Nanobody edits against a FimD/PapC C-terminal domain

The target is a FimD/PapC C-terminal domain-containing protein from Morganellaceae, and the sequence shown may be just one domain of it. The site is a patch of strands and neighboring loops with hydrophobic, polar and charged side chains. All structures and binding outcomes here come from computation, not from measurement.

Target sequence: MLKGEKAFAIIRLADNSYPPFGSIISNAKGRELGIISDDGFAWLTGINPNEEIRVSWGAEQQCVAKLPNKIEPSNKILLLCEK

Starting nanobody (VHH): QVQLVETGGGLVQAGGSLRLSCAASGNTSRIKRMGWYRQAPGKQRELVAAIIRNGNAAYADSVQGRFTISRDNAKNAVYLQMNSLTPEDTAVYFCNAFVRVGSSPSGFENYWGQGTQVTVSS

Modelled complex:
Amino acid sequence: MLKGEKAFAIIRLADNSYPPFGSIISNAKGRELGIISDDGFAWLTGINPNEEIRVSWGAEQQCVAKLPNKIEPSNKILLLCEK
Amino acid sequence: QVQLVETGGGLVQAGGSLRLSCAASGNTSRIKRMGWYRQAPGKQRELVAAIIRNGNAAYADSVQGRFTISRDNAKNAVYLQMNSLTPEDTAVYFCNAFVRVGSSPSGFENYWGQGTQVTVSS
């Protein structure tokens, strides 16, 4: 059974832009956790504290972020996603 | 190799509904995202809705609340229910699959269907 928490996240790139609408969010094992919506917003499922996630929108078009050590479903998580 | 076949397009009056279907065949185990793009005359192709295997979906702002994407993982099929259609929704709709390629951990390529015309009359 897949376990993990759920949370809303806002994903930002280093230049204050967002990954493109439709970008795929995966964990280190390649399991899909969510999709980037408008303005870098994403509903994430199956996530774990301190986990690294990868956001991909094409070959070699990707960035990496780290989930916080405490995940609170009622609050949006702001994540800096770095290439 | 993935082939995508769309059905369900047509002519509908404003306020009406249509349901698009897309079936994927071939090496479907590597499909990571399926979705629908549309292209209106003189405009660029734009993502309308996308869905991943666990059911999480994302929508363009212009269709949020009116369109619903769903998928049947056993059939490798994706559906787009389009309600409250307006003439601005008139476009060719393309089924799309984002497929993992090669040995690179993050490589993806897009596969496209032939497109199906949706025309909304006022």
């Amino acid at each position: 059974m897949l376990k993990g928490e759920k949370a809303f996240a806002i994903i930002r790139l280093a230049d204050n832009s967002y990954p493109p609408f439709g970008s795929i969010i995966s964990n280190a094992k390649g399991r899909e956790l969510g999709i980037i919506s408008d303005d870098g917003f994403a509903w994430l499922t199956g996530i774990n504290p301190n986990e690294e996630i990868r956001v991909s929108w094409g070959a070699e078009q990707q960035c990496v972020a780290k989930l916080p050590n405490k995940i609170e479903p009622s609050n949006k998580i702001l994540l800096l996603c770095e290439k | 190799q993935v082939q995508l076949v769309e059905t369900g397009g047509g002519l509908v009056q404003a306020g009406g509904s249509l349901r698009l279907s897309c079936a994927a065949s071939g090496n479907t185990s590597r499909i990571k995202r399926m979705g629908w793009y549309r292209q209106a005359p003189g405009k660029q192709r734009e993502l309308v809705a996308a869905i991943i295997r666990n059911g999480n979906a994302a929508y363009a702002d212009s269709v949020q609340g009116r369109f619903t994407i769903s998928r049947d993982n056993a059939k490798n099929a994706v559906y787009l229910q389009m309600n409250s259609l307006t003439p601005e929704d008139t476009a060719v709709y393309f089924c799309n699959a984002f497929v993992r390629v090669g040995s690179s951990p993050s490589g993806f390529e897009n596969y496209w269907g032939q497109g199906t015309q949706v025309t909304v009359s006022s």

Residues are numbered sequentially along each chain, not by an antibody scheme. At the start, the binder's CDR1 meets target Gly22, Ile24 and Glu32, its CDR2 lies along target Glu32 to Ile35, its CDR3 reaches target Ile24 and Ser56, and its framework covers target Phe21. Every edit is in the binder. Each variant is compared with the parent sequence, meaning the best design so far.

1. How does Ile51→Leu/Tyr59→Phe/Ser106→Gly/Gly107→Asp fare? Result: It is far less likely to bind, by the model, and the parent stays. The original residues only graze the target: binder Ile51 at Ile35, Tyr59 at Phe21, and Ser106 and Gly107 around Arg54 to Gln62. The variant cannot be placed reliably. Such light contacts do not explain the loss, and no single edit can be blamed.

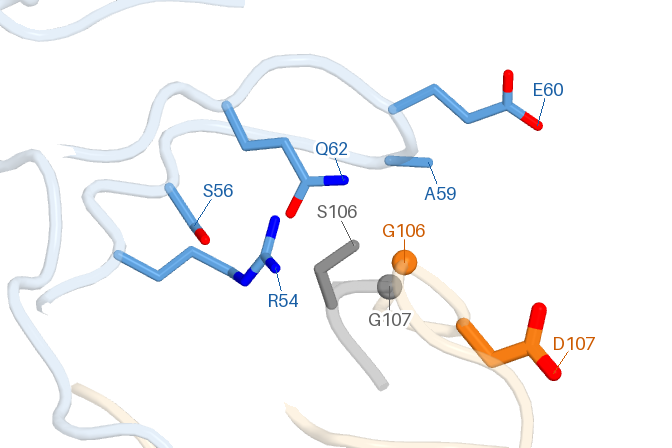
Ser106→Gly/Gly107→Asp laid onto the parent's pose near target Arg54, Ser56, Ala59 and Gln62, with old side chains gray, new ones orange and target residues blue. In every panel, a dashed line is a polar contact in that particular model; a bond that most other predictions lack is treated as absent in the text.

2. What follows from Arg33→Tyr/Ala58→Trp? Result: The variant scores far below the parent and is dropped. Binder Arg33 hydrogen-bonds to the backbone of target Gly22 and rests against Ile24, while Ala58 sits against target Phe21 and Ile35. No dependable pose remains. Tyrosine may miss the backbone bond, or tryptophan may overfill alanine's space.

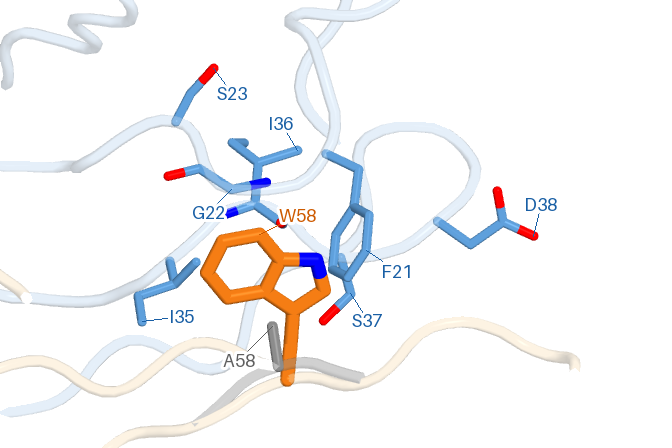
Ala58→Trp laid onto the parent's pose near target Phe21, Ile35 and Ser37.

3. What does Arg53→Tyr do in CDR2? Result: By the model, binding is more likely, and this becomes the parent sequence. Arginine has no lasting target contact, whereas tyrosine lies against target Arg31 and Glu32. Its ring probably suits the long stems of those side chains. The gain comes although binder Asn54 loses its bond to the Glu32 backbone and Ala58 its packing with Phe21.

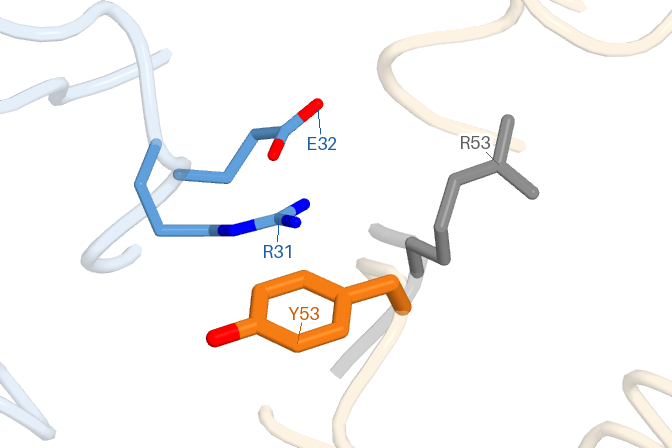
Arg53→Tyr beside target Arg31 and Glu32.

4. How does Pro105→Leu in CDR3 compare? Result: It scores about level with the parent, which is kept. Proline makes no consistent contact, and leucine only brushes the target loop of Ala28, Lys29 and Gly30, apparently too lightly to matter.

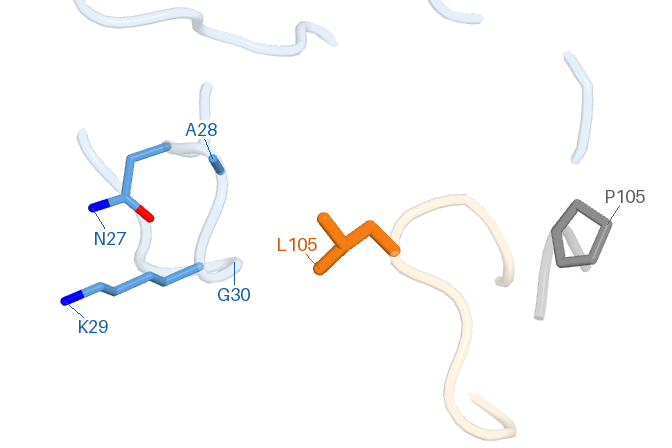
Pro105→Leu near target Ala28, Lys29 and Gly30, with the old binder laid onto the new pose.

5. What happens with Ile52→Lys/Tyr53→Asp/Asn54→His/Asn56→Tyr? Result: The model makes binding far less likely, so the edits are discarded. In the parent, Ile52 nestles against target Glu32, Gly34 and Ile35, and Tyr53 against Arg31 and Glu32. Binder Asn54 hydrogen-bonds to target Thr45, and Asn56 to the backbone of Leu33 and Trp43. The variant docks differently: Lys52 forms a salt bridge with target Asp38, Lys52 and Tyr56 meet Phe21, and Asp53 and His54 find no stable partner. The new contacts seem a poor substitute for CDR2's original fit.

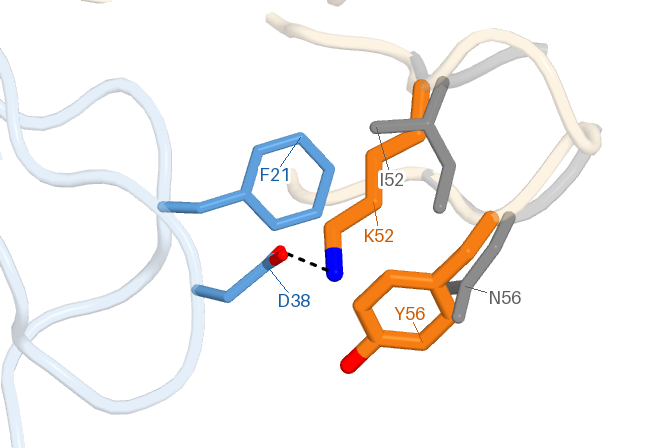
Ile52→Lys/Asn56→Tyr near target Phe21 and Asp38, with the old binder laid onto the new pose.

6. Where does Ile52→Gly/Tyr53→Val/Tyr59→Asn/Gly107→Ser rank? Result: It scores below the parent and is set aside. Gly52 merely skims target Glu32 and Ile35, Val53 trades the ring's packing for a backbone hydrogen bond to Glu32, and Asn59 stays peripheral. Ser107 gains packing and a hydrogen bond at target Ala59, and binder Asn54 gains bonds to Glu32. However, binder Lys32 loses its salt bridge with Glu32 and its bond to the Gly30 backbone. The losses appear to outweigh the added hydrogen bonds.

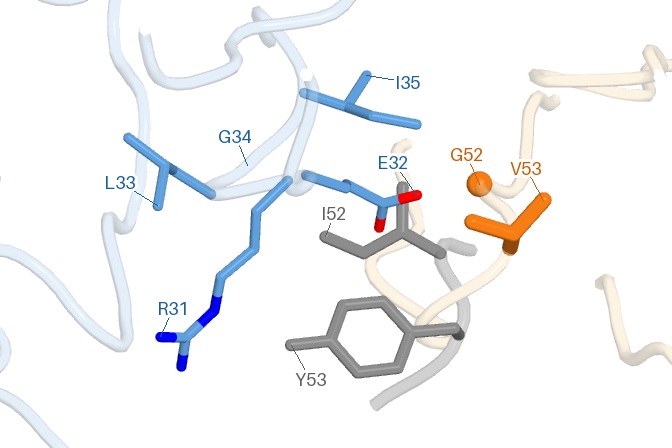
Ile52→Gly/Tyr53→Val beside target Arg31 to Ile35.

7. What is the effect of Phe98→Lys/Ser106→Thr? Result: The pair scores above the parent, and both edits carry forward. Lys98 leans on target Ile24 as phenylalanine does, presumably through its carbon chain. Where serine just grazes target Ala59, Thr106 fits against Arg54, Ser56 and Gln62 and hydrogen-bonds to Gln62. Binder Ile52 loses its packing with Gly34, and Phe108 with Ser56. Threonine's methyl and hydroxyl plausibly suit this polar patch, but neither edit is tested alone.

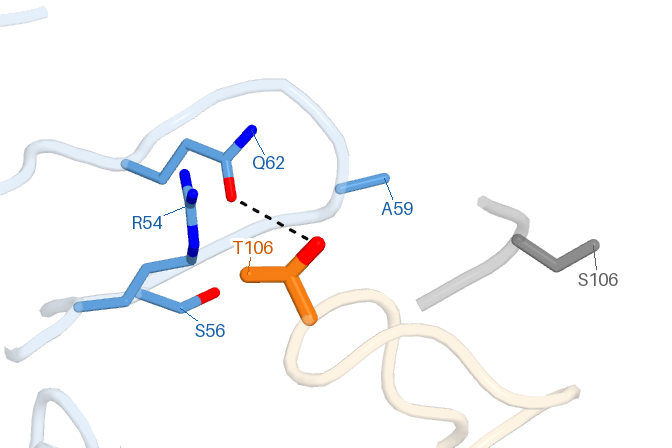
Ser106→Thr near target Arg54, Ser56 and Gln62, with the old binder laid onto the new pose.

8. How does Tyr59→Arg/Pro105→Leu/Gly107→Ile/Phe108→Tyr perform? Result: This variant is more likely to bind, by the model, and becomes the parent sequence. Leu105 now settles against target Lys29 and Gly30, and Ile107 reaches Ala59, where proline and glycine offer little. Tyr108 keeps the aromatic contact with target Ile24, and Arg59 only brushes Phe21 and Asp38. Binder Thr106 gives up its packing with Ser56 and Gln62. Broader CDR3 contact may explain the gain, although Leu105 alone makes no clear difference in variant 4.

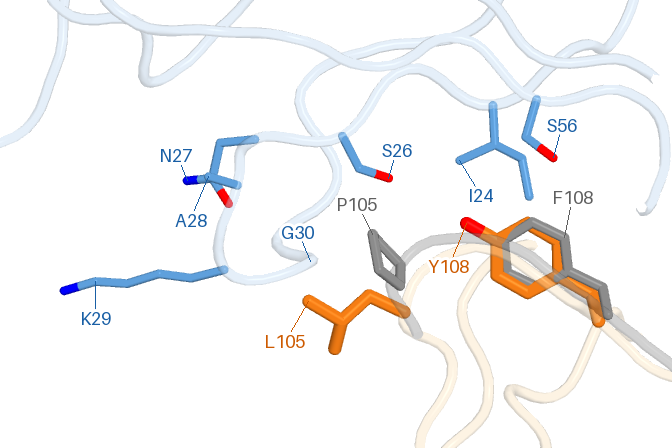
Pro105→Leu/Phe108→Tyr near target Ile24, Lys29 and Gly30.

9. What comes of Arg33→Ile/Ile52→Arg/Tyr53→Leu/Tyr108→Gly? Result: It falls far below the parent in the model and is not kept. The binder shifts, losing Arg33's bond to target Gly22, Tyr53's contact with Arg31 and Glu32, and Tyr108's with Ile24. Ile33 and Arg52 move to target Phe21, Leu53 has no firm partner, and Gly108 skims Trp43. Arg52 forms a salt bridge with target Asp38, as Lys52 does in variant 5, again in a much less favored pose.

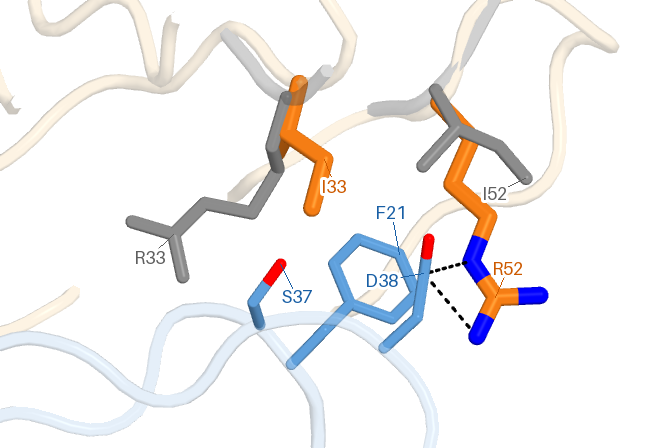
Arg33→Ile/Ile52→Arg near target Phe21 and Asp38, with the old binder laid onto the new pose.

10. What does Ala50→Thr do? Result: Binding becomes far less likely, by the model, and Ala50 stays. Alanine has only a faint contact with target Ile35, yet threonine leaves the pose uncertain. A branched side chain may crowd this spot, though the contacts do not establish that.

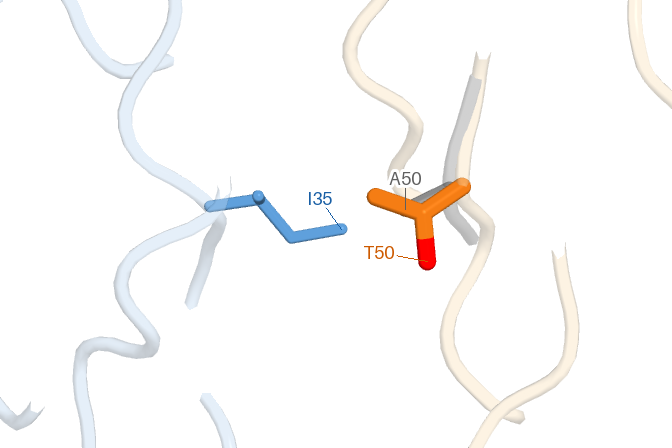
Ala50→Thr beside target Ile35.

11. How does Leu105→Val compare? Result: The two score about the same, and the parent keeps leucine. The shorter valine still meets target Gly30 but no longer Lys29, and binder Ile107 loses its packing with Ala59. Together with variant 4, this suggests that position 105 is tolerant.

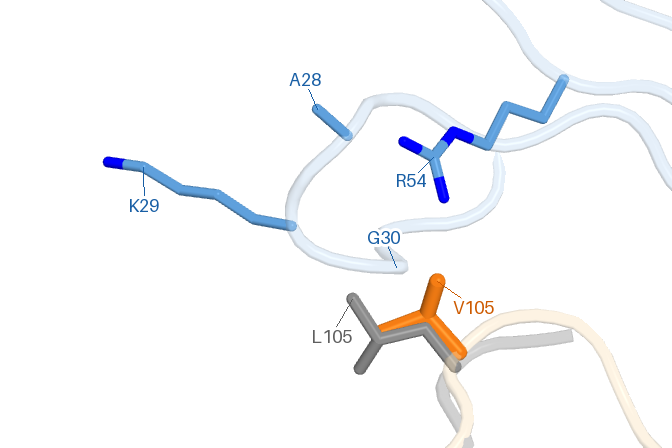
Leu105→Val near target Lys29 and Gly30.

12. What happens with Arg33→Gly/Thr106→Ser? Result: The variant scores far below the parent, which remains in place. No trustworthy pose emerges. Glycine removes the side chain that bonds to target Gly22 and lies across Ile24 and Ile35. Serine trims a methyl from a residue that contacts target Arg54, Ser56 and Gln62. Since earlier parents dock with Ser106, losing Arg33 is the likelier cause.

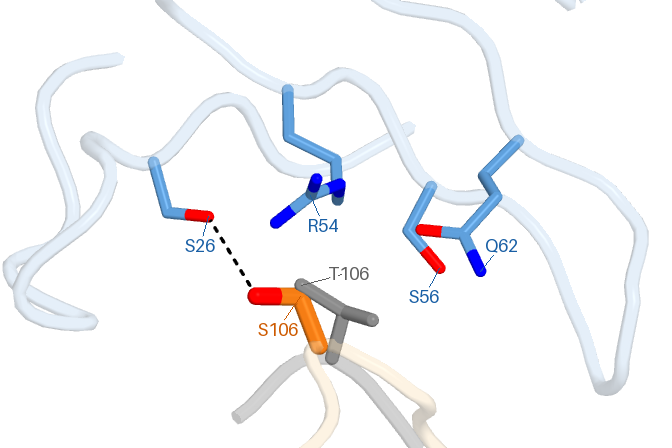
Thr106→Ser near target Arg54, Ser56 and Gln62.

13. Where does Arg33→Tyr/Asn54→Ser/Asn56→Val/Arg59→Tyr land? Result: By the model, it is far less likely to bind, and it is dropped. Its placement is unresolved. Besides replacing Arg33, it alters both asparagines that hydrogen-bond to target Thr45, and valine's side chain cannot reproduce Asn56's bonds to the Leu33 and Trp43 backbone. Position 59 simply regains its lightly engaged starting residue, so the other edits are stronger suspects.

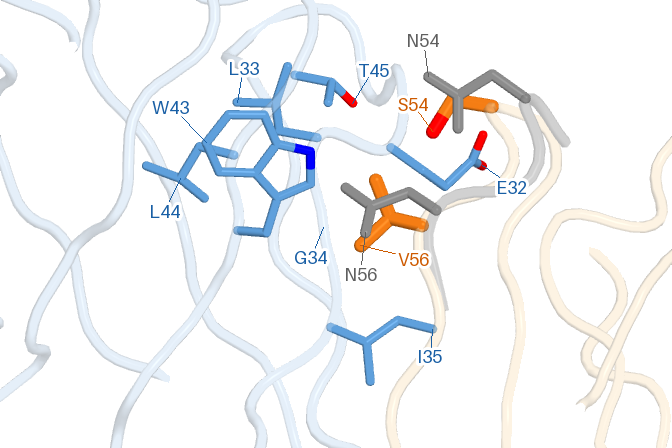
Asn54→Ser/Asn56→Val laid onto the parent's pose near target Leu33, Trp43 and Thr45.

14. What follows from Tyr53→Ser/Asn56→Arg? Result: The pair scores far below the parent and is discarded. The model finds no convincing pose. Serine lacks the ring that covers target Arg31 and Glu32, and arginine may be too long for Asn56's hydrogen bonds with target Leu33, Trp43 and Thr45. Either edit could contribute.

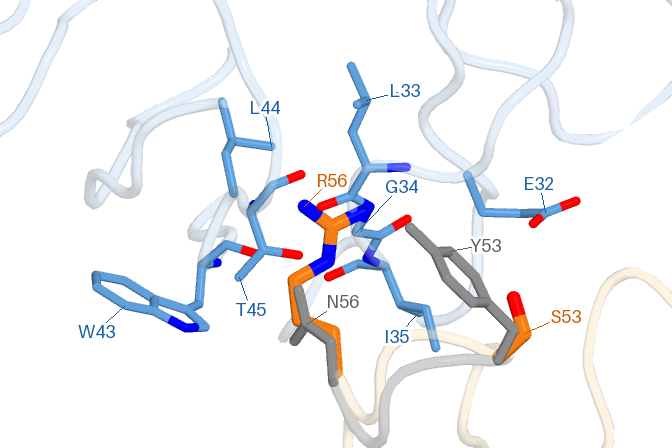
Tyr53→Ser/Asn56→Arg laid onto the parent's pose near target Glu32, Leu33, Trp43 and Thr45.

15. What is the effect of Ile52→Tyr? Result: This edit alone makes binding far less likely, by the model, so isoleucine stays. Ile52 tucks against target Glu32, Leu33 and Ile35, while tyrosine yields no reliable complex. The space probably suits a compact hydrophobic side chain, which also fits the declines of variants with glycine, lysine or arginine here.

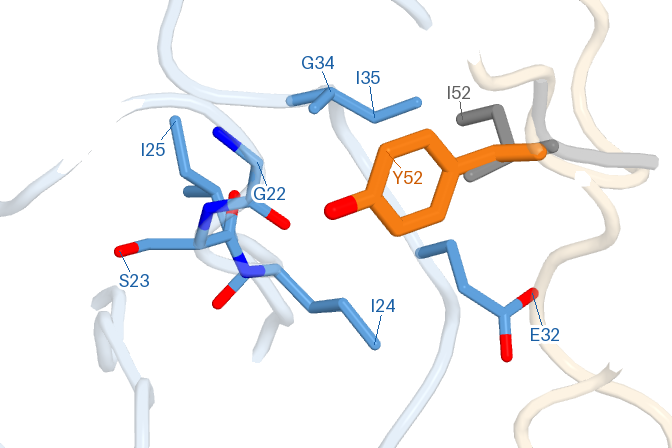
Ile52→Tyr laid onto the parent's pose near target Ile24, Glu32 and Ile35.

16. How does Ile51→Arg fare? Result: It scores far below the parent and is not adopted. Isoleucine hardly contacts target Ile35, yet the arginine variant has no settled pose. The contacts do not explain this. Ile51 may support the shape of CDR2, a possibility consistent with variant 1.

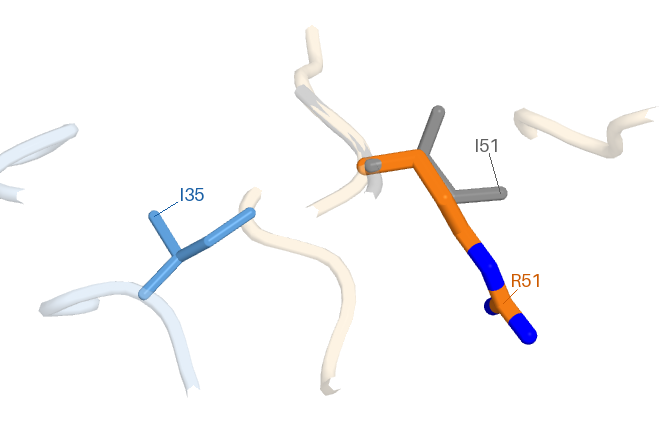
Ile51→Arg laid onto the parent's pose near target Ile35.

The best design overall is variant 8, which carries Arg53→Tyr/Tyr59→Arg/Phe98→Lys/Pro105→Leu/Ser106→Thr/Gly107→Ile/Phe108→Tyr relative to the start. By the model, it is far more likely to bind than the starting nanobody, and its interface is predicted with confidence.

Final sequence: QVQLVETGGGLVQAGGSLRLSCAASGNTSRIKRMGWYRQAPGKQRELVAAIIYNGNAARADSVQGRFTISRDNAKNAVYLQMNSLTPEDTAVYFCNAKVRVGSSLTIYENYWGQGTQVTVSS

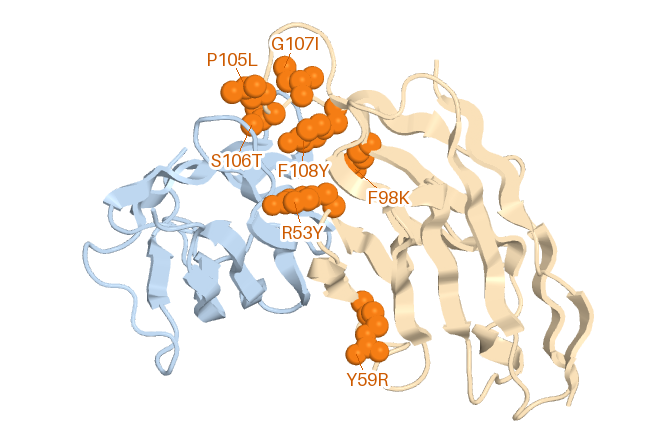
The whole final complex, with the target pale blue, the binder pale orange and side chains that differ from the start as orange spheres.

What does this target want from a binder? The predictions favor a close fit along target Arg31 to Ile35: compact, hydrophobic Ile52, an aromatic ring at binder position 53, and a salt bridge from binder Lys32 to Glu32. They also favor keeping binder Arg33 for the Gly22 backbone, Asn54 for Thr45, and Asn56 for Thr45 and the Leu33 and Trp43 backbone, although these three are only tested alongside other edits.

In the favored CDR3, Lys98 and Tyr108 cover target Ile24, Thr106 hydrogen-bonds to Ser56 and Gln62, and Ile107 meets Ala59, while position 105 has some freedom. Framework Leu47 and Ala60 cover target Phe21.

The predictions argue against enlarging binder Ala50, placing a charge at position 51 or a large ring at 52, and trading the CDR2 fit for a salt bridge to target Asp38. Light contact with the target does not mean a position is free to change.